# Substitutions in a minibinder against an archaeal PDZ domain

The target is a PDZ domain-containing protein from Archaea.

Target sequence: MDLQGRVVAINTATIPYAEGIGFAIPINAALGISRQILEHGHVQRPWLGVAGYDVDRRVASYYGIASRQGVFLAEVSAKSPAEIAGLQVGDVITTLGGRPLAGVADLVDALRERAIGDAVDIEAERRGQKIRIKATLASRPF

Starting minibinder: SRENRRFRIMWILVRILNRYSAQYPPEEIRRMAPEIRAEYEAALRAKGFSEEDVREGSEKFDALFEAFLNGEITGEDI

None of these binders was made or assayed; all structures and effects on binding are predictions.

## 1. E72→Q

E72→Q, in a binder loop, left predicted affinity about the same, and the starting design remained the reference. Glutamate rested against target V59. Glutamine kept that contact and added hydrogen bonds with target D56, including a backbone pairing, but these brought no evident advantage.

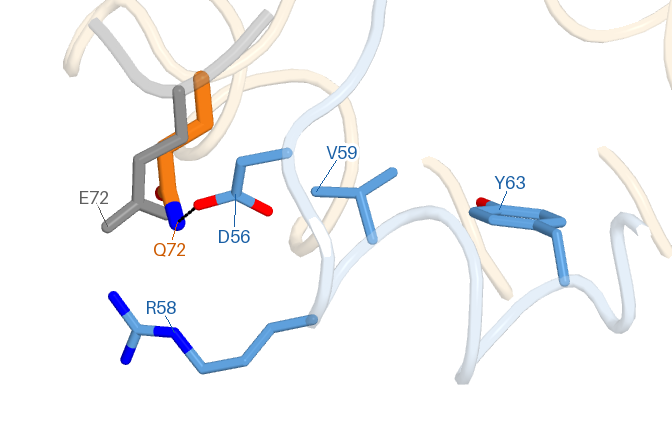
E72→Q beside target D56, R58 and V59, with the old side chain gray, the new one orange and target residues blue. Throughout, dashed lines are the polar contacts of just the one model drawn; the discussion ignores those that don't recur across predictions.

## 2. F7→I

With F7→I in the binder's first helix, predicted affinity was much higher. Both residues touched target Y53 and F72 and made a backbone hydrogen bond to Y53, but isoleucine traded target A66 for I65 and A74. A compact, branched side chain probably fitted this hydrophobic patch better than a flat ring. Elsewhere, binder K60 gained contact with target Y62, while binder E72 left target V59 and lay near the like-charged D56. This design became the reference.

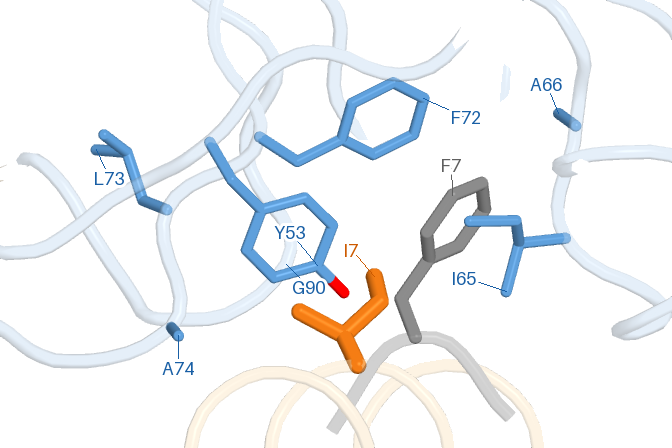
F7→I among target Y53, I65, A66, F72 and A74.

## 3. I78→L

I78→L, at the binder's C-terminus, ranked level with the reference and was not kept. Both residues formed backbone hydrogen bonds with target L48, G49 and V50, the usual way a PDZ domain holds a chain end. Leucine extended the side-chain contact from target L107 to V108 and L111, yet the pocket seemed to accept either isomer equally.

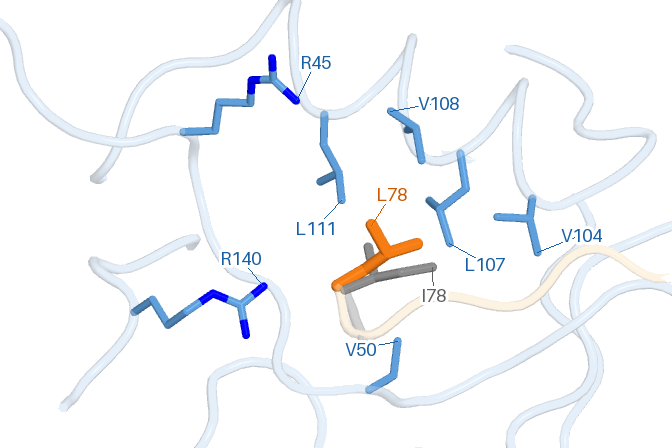
I78→L with target V50, L107, V108 and L111.

## 4. R6→F

R6→F in the first helix was predicted to weaken binding. Arginine had only grazed the target around Y63, whereas phenylalanine lay against that tyrosine. However, binder K60 lost target Y62, and binder I78 lost its backbone bond to target G49. Those losses may have outweighed the new aromatic contact.

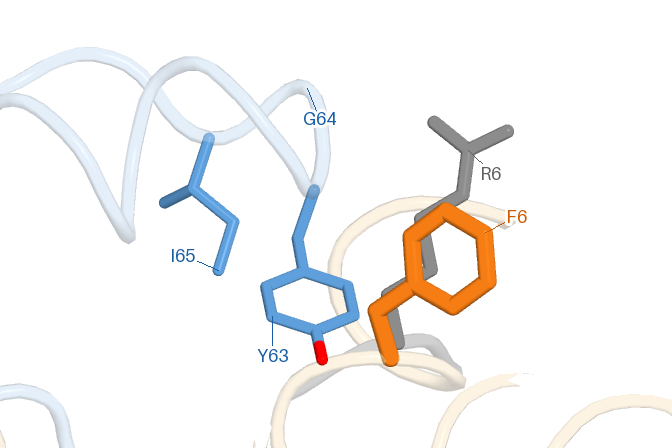
R6→F next to target Y63, G64 and I65.

## 5. R15→L

The calculation strongly disfavored R15→L, also in the first helix. Arginine had formed a salt bridge with target E75, which leucine cannot make. The variant could not be placed reliably on the target, suggesting that this charge pair helped position the helix.

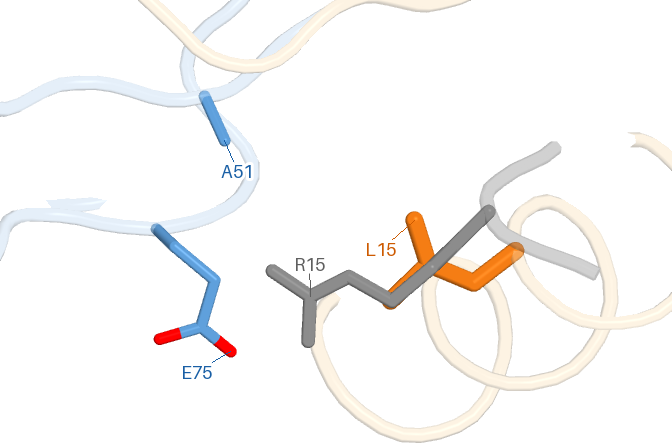
R15→L near target A51 and E75.

## 6. K60→R

K60→R in the third helix gave lower predicted affinity despite preserving the charge. Lysine touched target Y62 and Y63; arginine retained the contact and backbone hydrogen bond with Y63 but lost Y62. Binder W11 also lost target G52. The slimmer lysine may have sat more easily against the paired tyrosines.

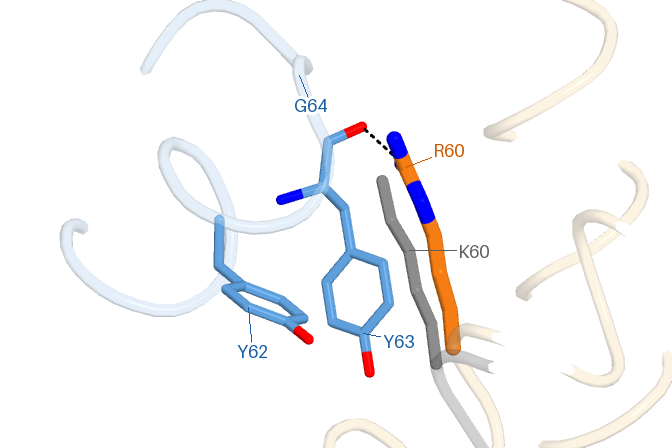
K60→R beside target Y62 and Y63.

## 7. W11→Y

W11→Y in the first helix made no appreciable difference to predicted binding, so tryptophan stayed. Tyrosine covered the same target residues A51, G52, Y53 and A74, while giving up the contact and hydrogen bond with target E75. An aromatic face over these strands apparently mattered more than that bond.

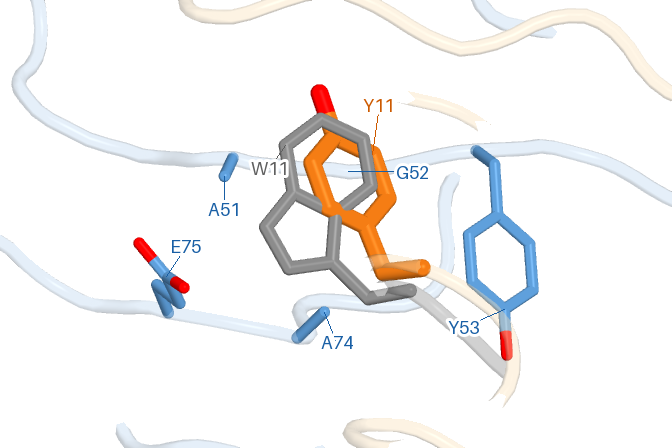
W11→Y over target A51, G52, Y53, A74 and E75.

## 8. D77→S

D77→S, in the binder's strand, was neither favored nor disfavored by the calculation. Aspartate made a backbone hydrogen bond to target R45 but lay near the like-charged target E75. Serine only brushed target V50, A51 and R140, and binder I78 lost its backbone bond to target L48. Relief of repulsion may have offset the lost bonds. The reference was unchanged.

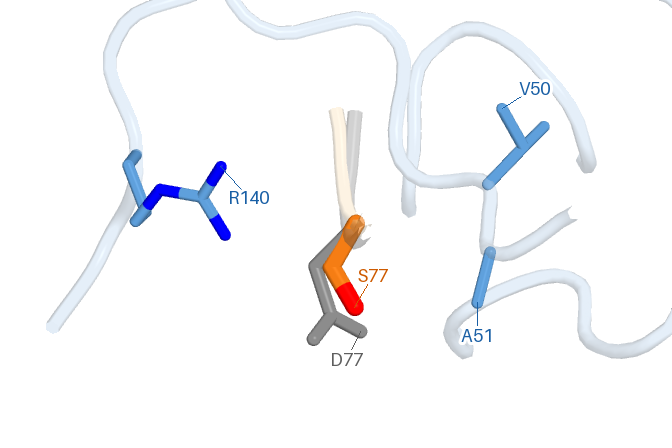
D77→S near target V50, A51 and R140.

## 9. I7→V

The design carrying I7→V was expected to be a weaker binder. Valine still touched target Y53 and A74, but no longer reached I65 or F72, and the backbone bond to Y53 disappeared. Together with the phenylalanine result, this suggested a close fit for isoleucine, with valine too short and the ring poorly shaped.

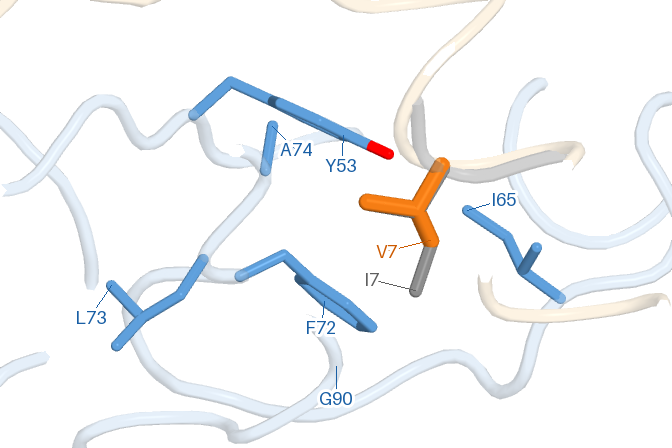
I7→V among target Y53, I65, F72 and A74.

## 10. I78→R

I78→R ranked worse than the reference. The terminal backbone bonds survived, and arginine touched target V108 and L111 in place of L107. It also brought a positive charge close to target R45, at a pocket that had suited isoleucine and leucine. That mismatch probably cost more than was gained from a new salt bridge between binder D77 and target R140.

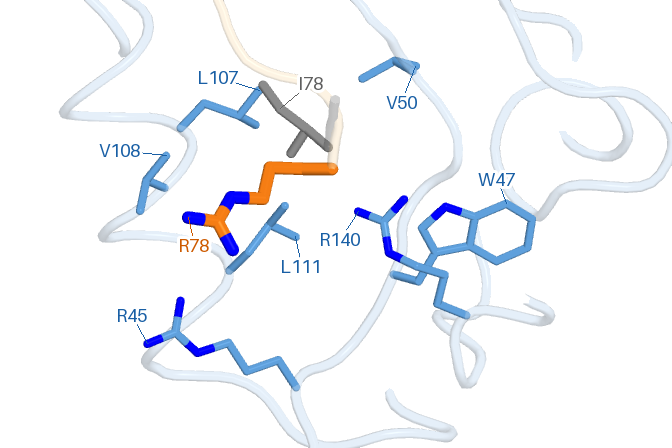
I78→R with target R45, L107, V108, L111 and R140.

## 11. W11→I

After W11→I, predicted affinity was far lower. Tryptophan had spanned target A51, G52, Y53, A74 and E75, whereas the isoleucine design yielded no trustworthy binding arrangement. Since tyrosine had been tolerated, this surface seemed to need a broad ring; hydrophobicity alone was apparently insufficient.

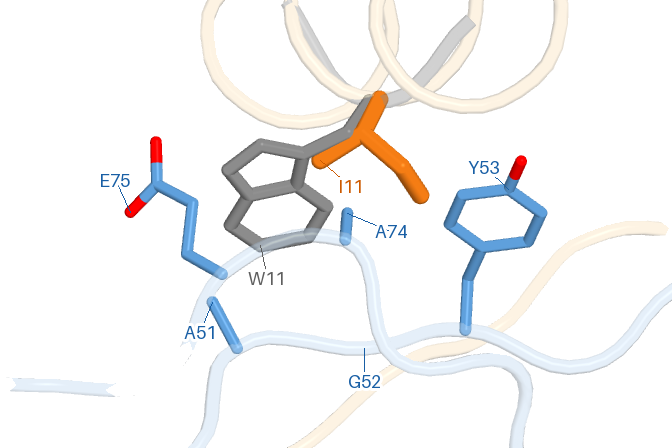
W11→I, with the variant laid onto the reference's pose, near target A51, G52, Y53, A74 and E75.

## 12. E76→Q

Predicted binding held steady with E76→Q in the binder's strand, and the substitution was not adopted. Glutamine lost glutamate's salt bridge with target R45 but kept the backbone pairing with target G52 and the contact with V104. Unlike the charge pair at binder R15, this one appeared dispensable.

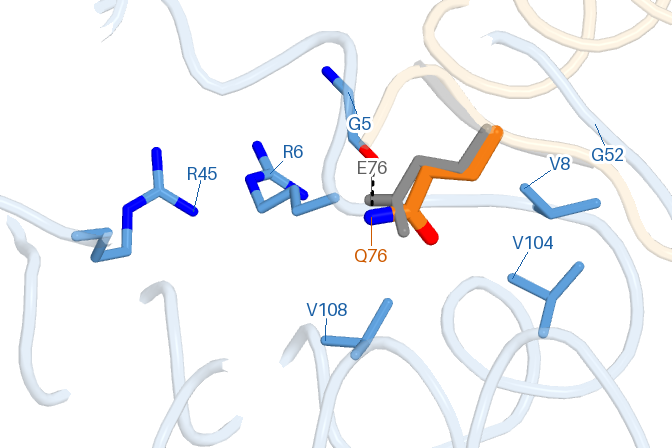
E76→Q near target R45, G52 and V104.

## 13. A63→F

A63→F in the third helix was predicted to strengthen binding. Alanine had touched only target Y62, while phenylalanine also reached R58 and V59 on the same target helix. Covering more nonpolar surface there plausibly outweighed the backbone hydrogen bonds that binder K60 and L64 lost with target Y63. This design became the reference, carrying I7 and F63.

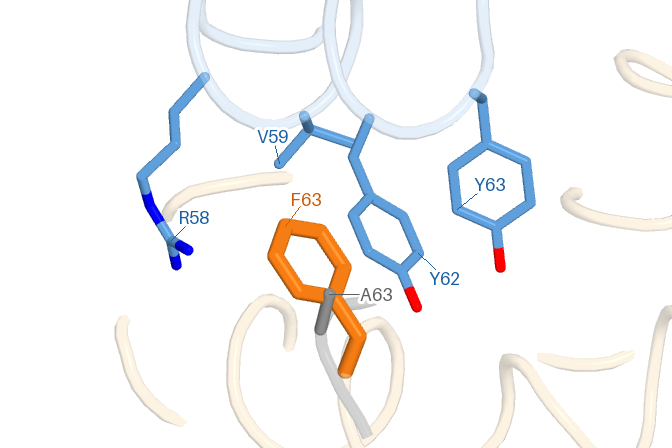
A63→F against target R58, V59, Y62 and Y63.

## 14. E28→V

For E28→V in the second helix, the calculation showed no real preference, and glutamate was retained. Neither residue made a lasting contact with the target, consistent with a position outside the interface.

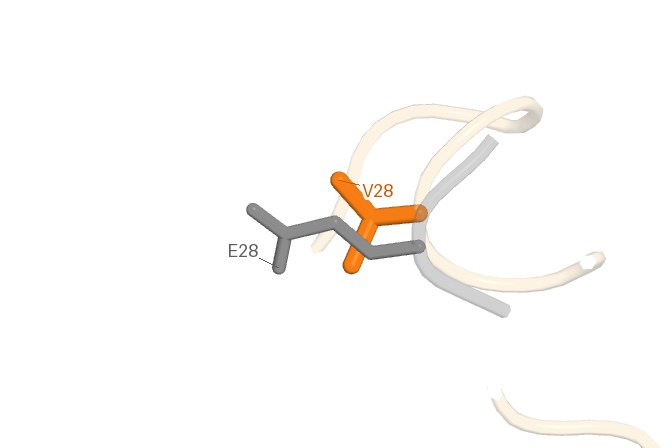
E28→V, with no target residue close enough to be drawn.

## 15. F65→L

The design with F65→L in the third helix was expected to be a stronger binder and became the reference. Neither side chain consistently touched the target, so direct contacts did not explain the result. Binder R6 gained contact with target G64, binder K60 hydrogen-bonded to the backbone of target Y63, and binder I73 lost target Y53. The smaller side chain may have let the binder's helices settle differently.

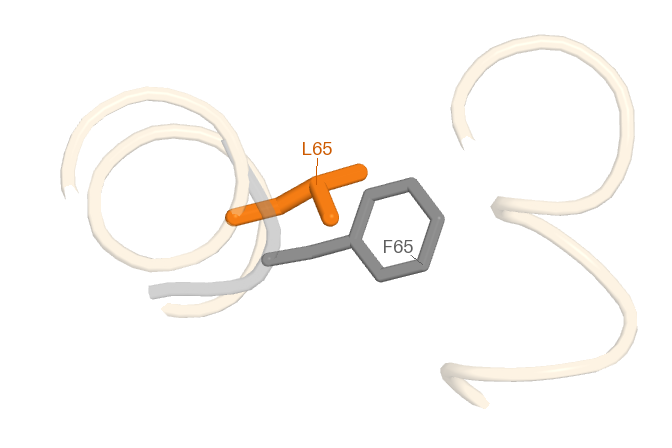
F65→L, with no target residue near enough to appear.

## 16. I73→R

I73→R in the binder's strand ranked much worse. Isoleucine had nestled against target V55 and V59. Arginine left both, instead touching target D54 and pairing with its backbone. The binder shifted, and its E3 and N4 lost their backbone-directed bonds to target A66 and V89. A long, charged side chain probably could not occupy the valine patch without displacing the binder.

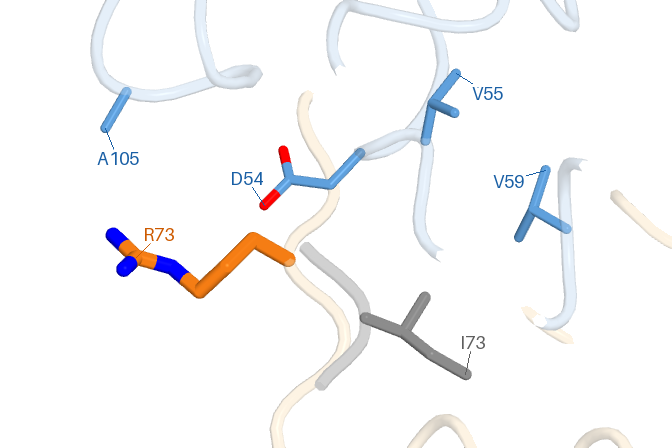
I73→R near target D54, V55 and V59.

## What the target wants from a binder

The best design combined F7→I, A63→F and F65→L. It ranked far better than the start, with a confidently modelled interface.

Final minibinder: SRENRRIRIMWILVRILNRYSAQYPPEEIRRMAPEIRAEYEAALRAKGFSEEDVREGSEKFDFLLEAFLNGEITGEDI

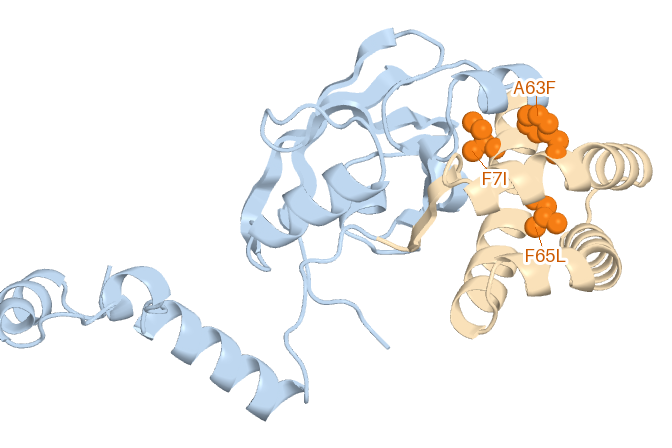
The final complex, with the target pale blue, the binder pale orange and side chains that differ from the start as orange spheres.

The predictions favored a binder whose C-terminal segment paired with the target's backbone: binder T74 with target D54, E76 with G52, and I78 with L48, G49 and V50. Position 78 suited isoleucine or leucine, and position 73 suited isoleucine against target V55 and V59. Arginine was disfavored at both.

On the binder's first helix, the calculations preferred isoleucine at position 7 beside target Y53, F72 and A74, tryptophan or tyrosine at 11, and arginine at 15 opposite target E75. On the third helix, they preferred lysine at 60 and phenylalanine at 63 against the target helix bearing Y62, with leucine at 65 apparently helping indirectly.

The predictions argued against phenylalanine at binder position 6, phenylalanine or valine at 7, isoleucine at 11, leucine at 15 and arginine at 60. Removing the negative charge at 28, 72, 76 or 77, one position at a time, changed little. Overall, they favored well-fitted nonpolar side chains and the R15 salt bridge over simply adding contacts.